The starting design, a 117-residue nanobody (VHH), sat against a largely helical surface of a dehydrogenase from Halieaceae, touching it mainly through CDR2 and CDR3. All structures and binding effects described here were predicted by computation, and none was measured at the bench.

Target sequence: MNDTQYLQYCRNLWQQFSDTLNKRCASLDDEHPLRLLATEFARLADDQEDLYRDGPDLIMRLFSHHPEFAPTLPRTLLWFLGGDCLHVLTEEEIAVFQQLDDERQAFATKGETFDYGSAAAARLPFAQVPQQKSGQNY

Starting nanobody: EVQLVESGGGLVQPGGSLTLSCAASGFTIFSYDMAWYRQAPGKKRELVAYIFHHWITDYMKSVKGRFTISRDNAKNSVYLQMNSLRAEDTAVYYCAAAKDHYEMDYWGQGTLVTVSS

A model of the two together, with the target as the first chain:
Amino acid sequence: MNDTQYLQYCRNLWQQFSDTLNKRCASLDDEHPLRLLATEFARLADDQEDLYRDGPDLIMRLFSHHPEFAPTLPRTLLWFLGGDCLHVLTEEEIAVFQQLDDERQAFATKGETFDYGSAAAARLPFAQVPQQKSGQNY
Amino acid sequence: EVQLVESGGGLVQPGGSLTLSCAASGFTIFSYDMAWYRQAPGKKRELVAYIFHHWITDYMKSVKGRFTISRDNAKNSVYLQMNSLRAEDTAVYYCAAAKDHYEMDYWGQGTLVTVSS
């Protein structure tokens, strides 16, 4: 997985989480705080620079008010976004992500394919939940 | 005390190459984005190259393909390889670190790069 593919992979994880969150909120009132927050997640899916700047804040707001969503957010997104999101990760998880990034760089330098998603799932304490089984967005 | 110390600046001819180094102390860079900025006299400081904590890179258009940013977390250092240097690359180059993307927390003192015949 080269840098462009890694960015696409992480953006797909955000898109999938955003789509799932918005579907779960569809029956809530238009002004419900969780529904408004879900709309912000969807907006960031369309703009890569805003995702880096605003994504961590949205995740921290979600976890603060709705901690039941913390187990459903892919750990790879926490690593990808960085900043305050890294405080959610254990030292062991951080070491795994550093190793995965080293391997990704080594494979990209050789022009070889690295299946980052499968490698992350195999090495993290929790499986990476929102992998695309059919290659379709929800 | 947090410090970023740049080195490797100097005088070079057009078409030449330089490698800038930035050594960090007082913190570990592994969770920080690292960047090189430059400022020519009388101009605004501008982002030259950016490397995320997850190794993805971004470059200003005029240096893409000529400059390469890299990081070595084990040495707590970041580098800028500058190839095919041009007169317009003459500037003071600054190393910077950001915990939150694109929001620099720490700055180095800078190193001068002069590209002249």

Residues are numbered sequentially along each chain. In the binder's CDR2, Phe52 rested on target Tyr52, while His53 lay against target Trp79 and hydrogen-bonded to its backbone. Binder His54 nestled among target Tyr52, Trp79 and Phe80, bonding to the Phe80 backbone and, through its own backbone, to target Arg104. Binder Ile56 covered target Asp3, Tyr6 and Leu7. In CDR3, Lys99 hydrogen-bonded to target His87, and His101 met target Tyr52 and the Leu81 backbone. Each mutant was built from and compared with the parent, meaning the best design up to that point.

Note on p.Phe30Ser/p.Asp100Lys: predicted binding went up. In CDR1, Phe30 had leaned on target Ile94, whereas Ser30 only grazed target Gln98. In CDR3, Asp100 had brushed target Gly83 and Asp84, and Lys100 instead just reached target Asp57. A positive charge plausibly suited these acidic surroundings better, although neither swap was tested alone. This mutant became the parent.

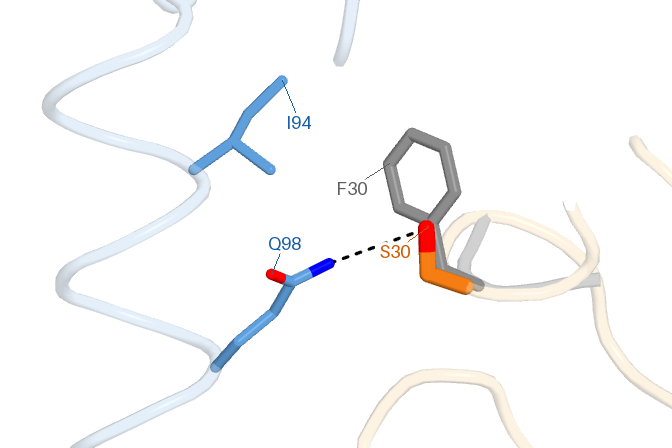
Close-up of p.Phe30Ser, with the old side chain in gray, the new one in orange, and target Ile94 and Gln98 in blue. Dashes in these pictures mark polar contacts in a single prediction; the description keeps to bonds found in a majority of the models.

The pair p.Ser30Ala/p.Ile56Trp greatly weakened predicted binding. Ser30 had hardly touched the target, but Ile56 had fitted against its Asp3, Tyr6 and Leu7. The mutant could not be placed reliably, so crowding of that helix by the bulky indole remained only a possible explanation.

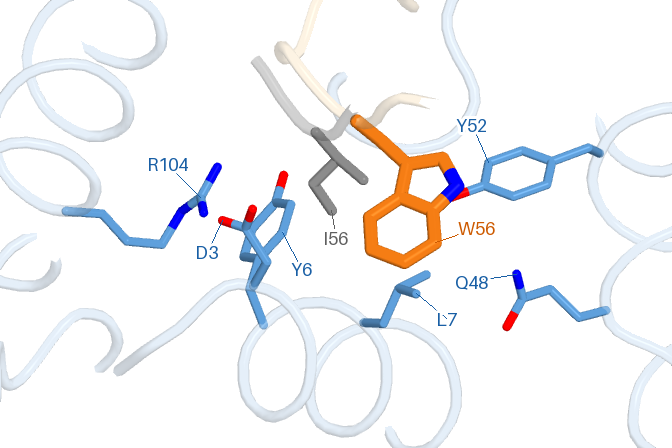
The p.Ile56Trp swap beside target Asp3, Tyr6, Leu7 and Arg104.

According to the model, p.His53Tyr/p.Lys100Tyr likely diminished binding. Tyr53 preserved the histidine's packing and hydrogen bond with target Trp79. Tyr100 settled on target Gly83, whereas the lysine had been near target Asp57. The contacts showed no clear defect, though losing a positive charge in an acidic neighborhood may have mattered.

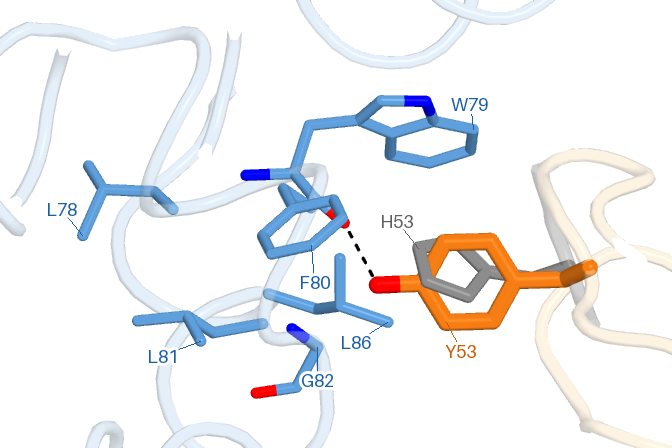
The p.His53Tyr swap with target Trp79, Phe80, Gly82 and Leu86.

Note on p.Ser30Lys/p.Ser31Tyr: computed binding stayed roughly level. Both serines had made only glancing contacts. Lys30 now lay along target Gln98, and Tyr31 covered target Ile94 and hydrogen-bonded to target Glu91. These added CDR1 contacts brought no evident benefit, and the parent was retained.

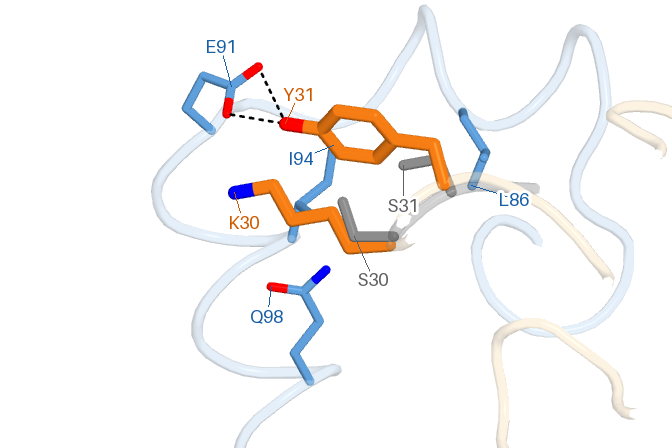
The p.Ser30Lys/p.Ser31Tyr swaps with target Leu86, Glu91, Ile94 and Gln98.

On its own, p.His53Ile had essentially no effect on modelled binding. An isoleucine side chain cannot hydrogen-bond to the backbone of target Trp79, but it still packed against that residue and also reached target Leu86. Elsewhere, binder Lys100 gained a salt bridge to target Asp84. The gains may have balanced the lost bond, and the swap was not carried forward.

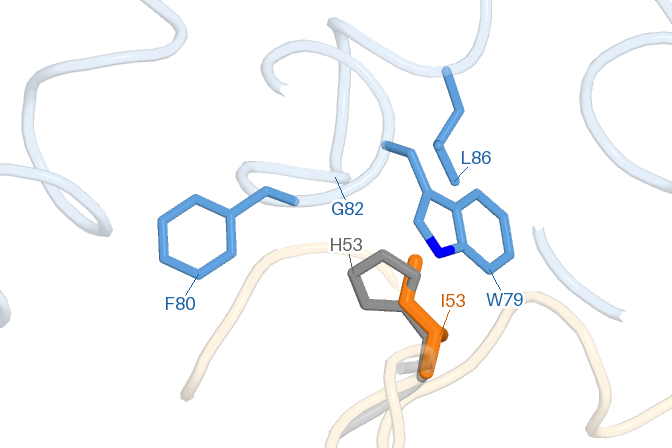
The p.His53Ile swap near target Trp79, Phe80, Gly82 and Leu86.

By the model's account, p.His54Phe likely enhanced binding by a wide margin. In the parent, His54 had touched target Tyr6 and Phe80. Phe54 held both, added target Leu7 and kept its backbone hydrogen bond to target Arg104. A wholly nonpolar ring presumably matched this aromatic and aliphatic pocket better than the polar imidazole. Binder Trp55 also gained a hydrogen bond to target Asp102, while binder Lys100 came to lie against target Arg53 and bond to its backbone. This mutant became the parent.

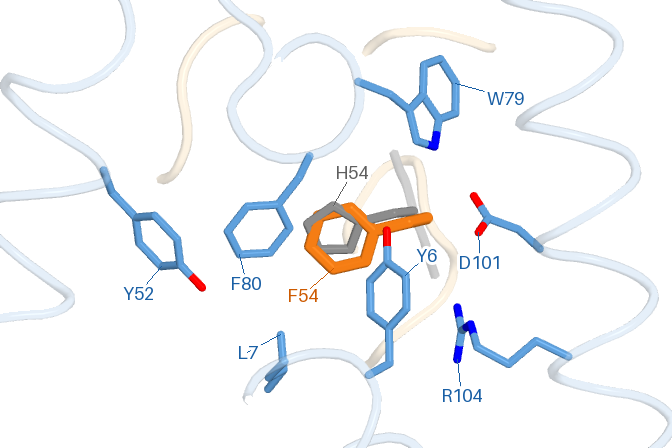
The p.His54Phe swap among target Tyr6, Leu7, Phe80 and Arg104.

Note on p.His53Ile/p.Lys100Arg: predicted binding fell sharply. The nanobody shifted, and Ile53 met target Trp79 without the hydrogen bond. Lys100 had engaged target Arg53 and Pro56, whereas Arg100 merely skimmed target Gly83 and Asp84. Because Ile53 had been tolerated before, the broader arginine headgroup was the likelier cause, although that earlier comparison used a different parent.

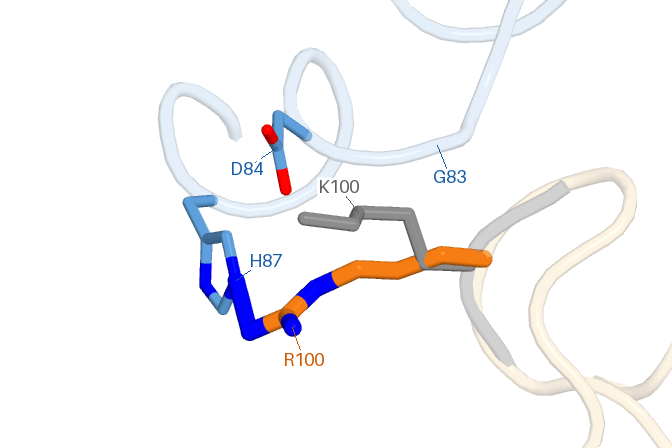
The p.Lys100Arg swap near target Gly83, Asp84 and His87, with the old binder laid onto the new pose.

The combination p.His53Ala/p.Phe54Trp severely weakened computed binding. No dependable pose emerged. Alanine removed the ring that had engaged target Trp79, and tryptophan may have been too large for the space among target Tyr6, Leu7 and Phe80. Either swap could have been responsible.

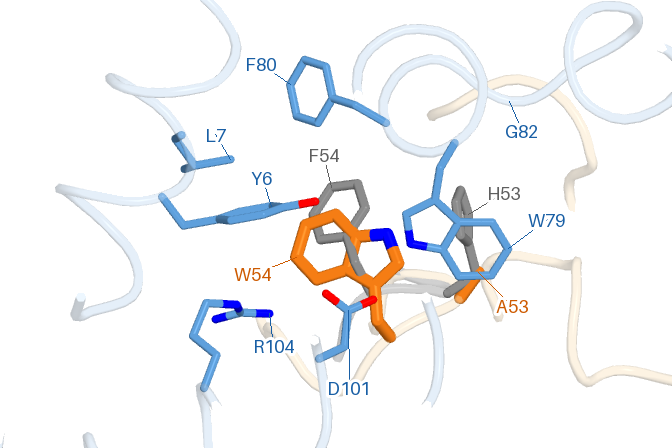
The p.His53Ala/p.Phe54Trp mutant laid onto the parent's pose, with target Tyr6, Leu7, Trp79 and Phe80.

The model indicated that p.Phe54Leu/p.Glu103Ala likely diminished binding greatly. In a shifted pose, Leu54 touched target Trp79 and Phe80 but no longer Tyr6 or Leu7, and Ala103 lost the glutamate's faint contact with target Arg53. Hydrogen bonds from binder Trp55, Lys99 and Lys100 also disappeared. Hydrophobicity without a flat ring may have been insufficient at position 54, though the CDR3 swap could have contributed.

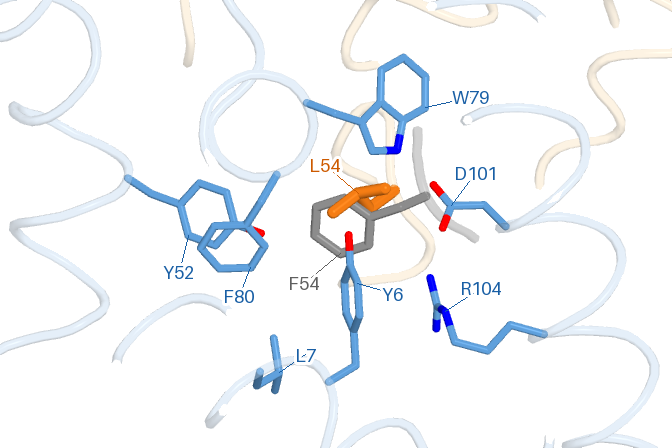
The p.Phe54Leu swap with target Tyr6, Leu7, Trp79 and Phe80.

Note on p.Phe54Arg/p.Lys99Glu: modelled binding dropped steeply. The mutant's placement was too uncertain to assign contacts. In the parent's pose, Arg54 would have brought charge into a nonpolar pocket, while Glu99 reversed the charge of a residue that had held target Gly83 and His87, next to the acidic Asp84.

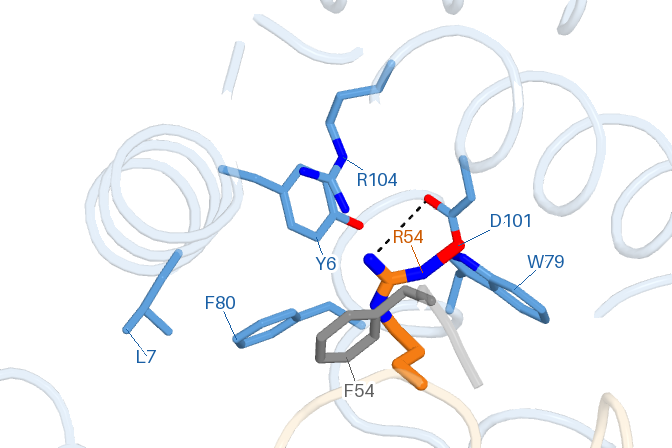
The p.Phe54Arg swap among target Tyr6, Leu7, Phe80 and Arg104.

Together, p.Phe52Met/p.Phe54Lys weakened predicted binding drastically. Again no trustworthy pose was found. The binder had given up one ring against target Tyr52 and another against target Tyr6, Leu7 and Phe80. Flexible replacements, one of them charged, probably could not reproduce that packing.

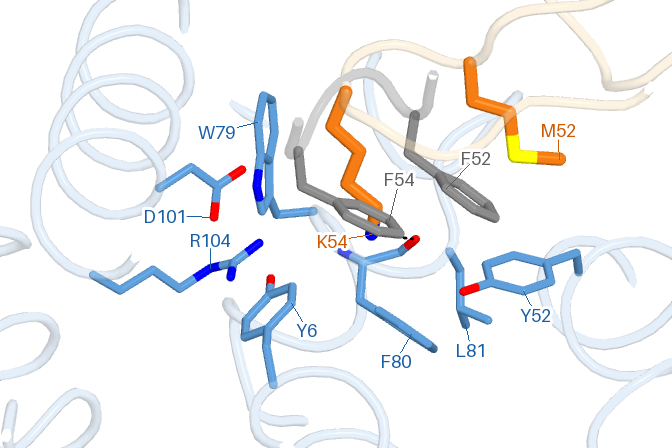
The p.Phe52Met/p.Phe54Lys swaps with target Tyr6, Tyr52, Trp79 and Phe80.

Judging from the model, p.Ile56Glu/p.Lys100Arg likely reduced binding by a large amount. Glu56 formed a salt bridge with target Arg11 and touched target Leu7 and Tyr52, but the nanobody had moved, and Arg100 lay on target Ile94 instead of Arg53 and Pro56. Both Arg100 mutants had thus changed pose, hinting that charge alone did not account for the lysine's fit.

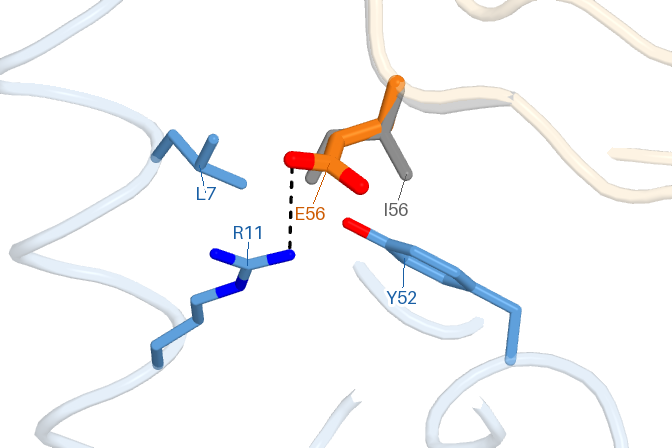
The p.Ile56Glu swap near target Leu7, Arg11 and Tyr52, with the old binder laid onto the new pose.

Note on p.His53Phe/p.Ile56Ala: expected binding stayed about where it was. Phe53 traded the histidine's hydrogen bond for wider packing across target Trp79, Gly82 and Leu86. The short Ala56 retained only target Asp3, to which the backbone of binder Thr57 now bonded, while binder Trp55 and Lys99 lost bonds to target Asp102 and Gly83, respectively. Gains and losses apparently cancelled, and the parent stood.

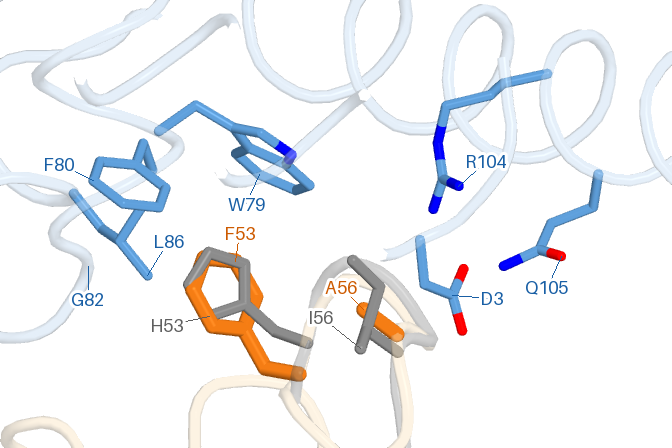
The p.His53Phe/p.Ile56Ala swaps with target Asp3, Trp79, Gly82 and Leu86.

The pair p.Ile56Met/p.His101Ile strongly weakened modelled binding. Met56 kept target Asp3 and Leu7 but missed Tyr6. Ile101 still met target Tyr52, yet lacked the histidine's contact with target Leu81 and its hydrogen bond to the Phe80 backbone. Binder Lys100 lost its bond to target Arg53, and binder Tyr102 left target Tyr52, which binder Phe54 now touched. This suggested a loosened CDR3, though the swaps were not separated.

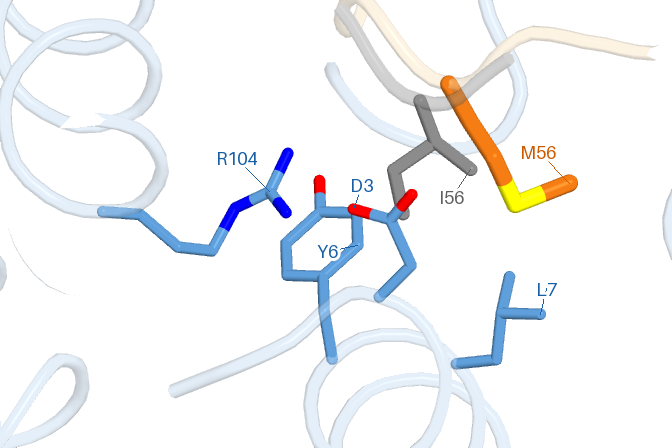
The p.Ile56Met swap beside target Asp3, Tyr6, Leu7 and Arg104.

According to the model, p.Ser30His/p.His53Phe likely had little effect on binding. His30, like the serine, only brushed target Gln98. Phe53 rested on target Trp79 and Gly82, its packing perhaps again offsetting the missing hydrogen bond. Neither swap was kept.

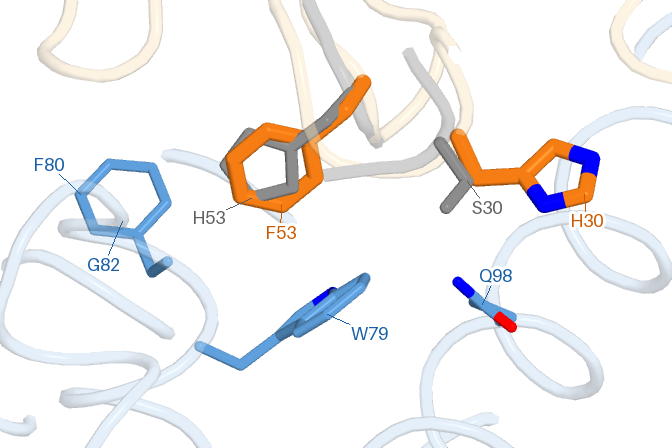
The p.Ser30His/p.His53Phe swaps with target Trp79, Phe80, Gly82 and Gln98.

Note on p.Ser31Leu/p.Trp55Asp: predicted binding rose. Leu31 packed against target Trp79 and Ile94, nonpolar residues that the serine had scarcely reached. Asp55 kept its backbone hydrogen bond to target Gln105, but gave up the tryptophan's packing and replaced the bond to target Asp102 with a close approach of like charges. Target Arg104 lost its bond to binder Phe54 and gained contact with binder Ile56. The leucine offered the readier explanation, but neither swap was isolated. Both were kept.

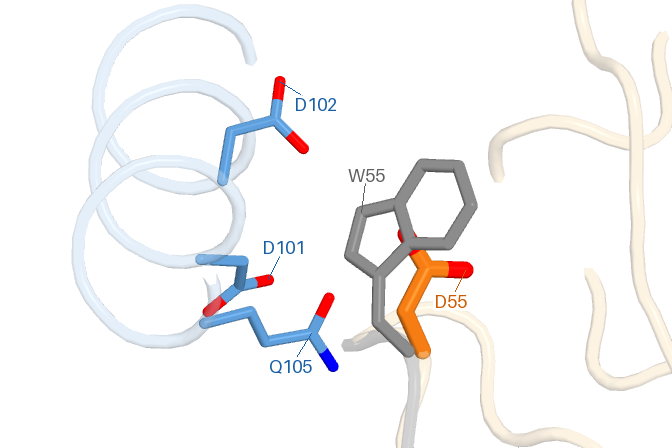
The p.Trp55Asp swap near target Asp101, Asp102 and Gln105.

This mutant, p.Phe30Ser/p.Ser31Leu/p.His54Phe/p.Trp55Asp/p.Asp100Lys relative to the start, ranked highest in the series. Its interface was modelled with confidence, and its predicted binding far exceeded that of the starting design.

Final nanobody: EVQLVESGGGLVQPGGSLTLSCAASGFTISLYDMAWYRQAPGKKRELVAYIFHFDITDYMKSVKGRFTISRDNAKNSVYLQMNSLRAEDTAVYYCAAAKKHYEMDYWGQGTLVTVSS

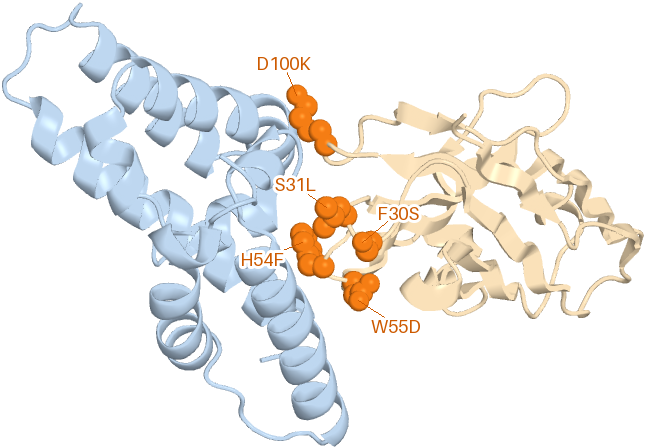
The whole final complex, with the target in pale blue, the binder in pale orange, and side chains that differ from the start as orange spheres.

Overall, the predictions favored an interface carried by binder positions 52 to 56 and 99 to 102. The clearest preference was for phenylalanine at 54, against target Tyr6, Leu7 and Phe80. Histidine was much poorer there, as were double mutants bearing tryptophan, leucine, arginine or lysine. The favored design also kept Phe52 on target Tyr52 and Ile56 on the target's N-terminal helix. Alanine at 56 was tolerated in one pairing, unlike tryptophan, methionine or glutamate in theirs. Position 53 accepted histidine, isoleucine or phenylalanine against target Trp79.

In CDR3, the predictions favored lysines at 99 and 100 and histidine at 101, all hydrogen-bonded to the target's backbone. In CDR1, position 30 was permissive, and leucine at 31 appeared to suit target Trp79 and Ile94. The changes to avoid, on evidence drawn from paired swaps, were charge or extra bulk at 54, an acid at 99, arginine or tyrosine at 100, and loss of the polar ring at 101.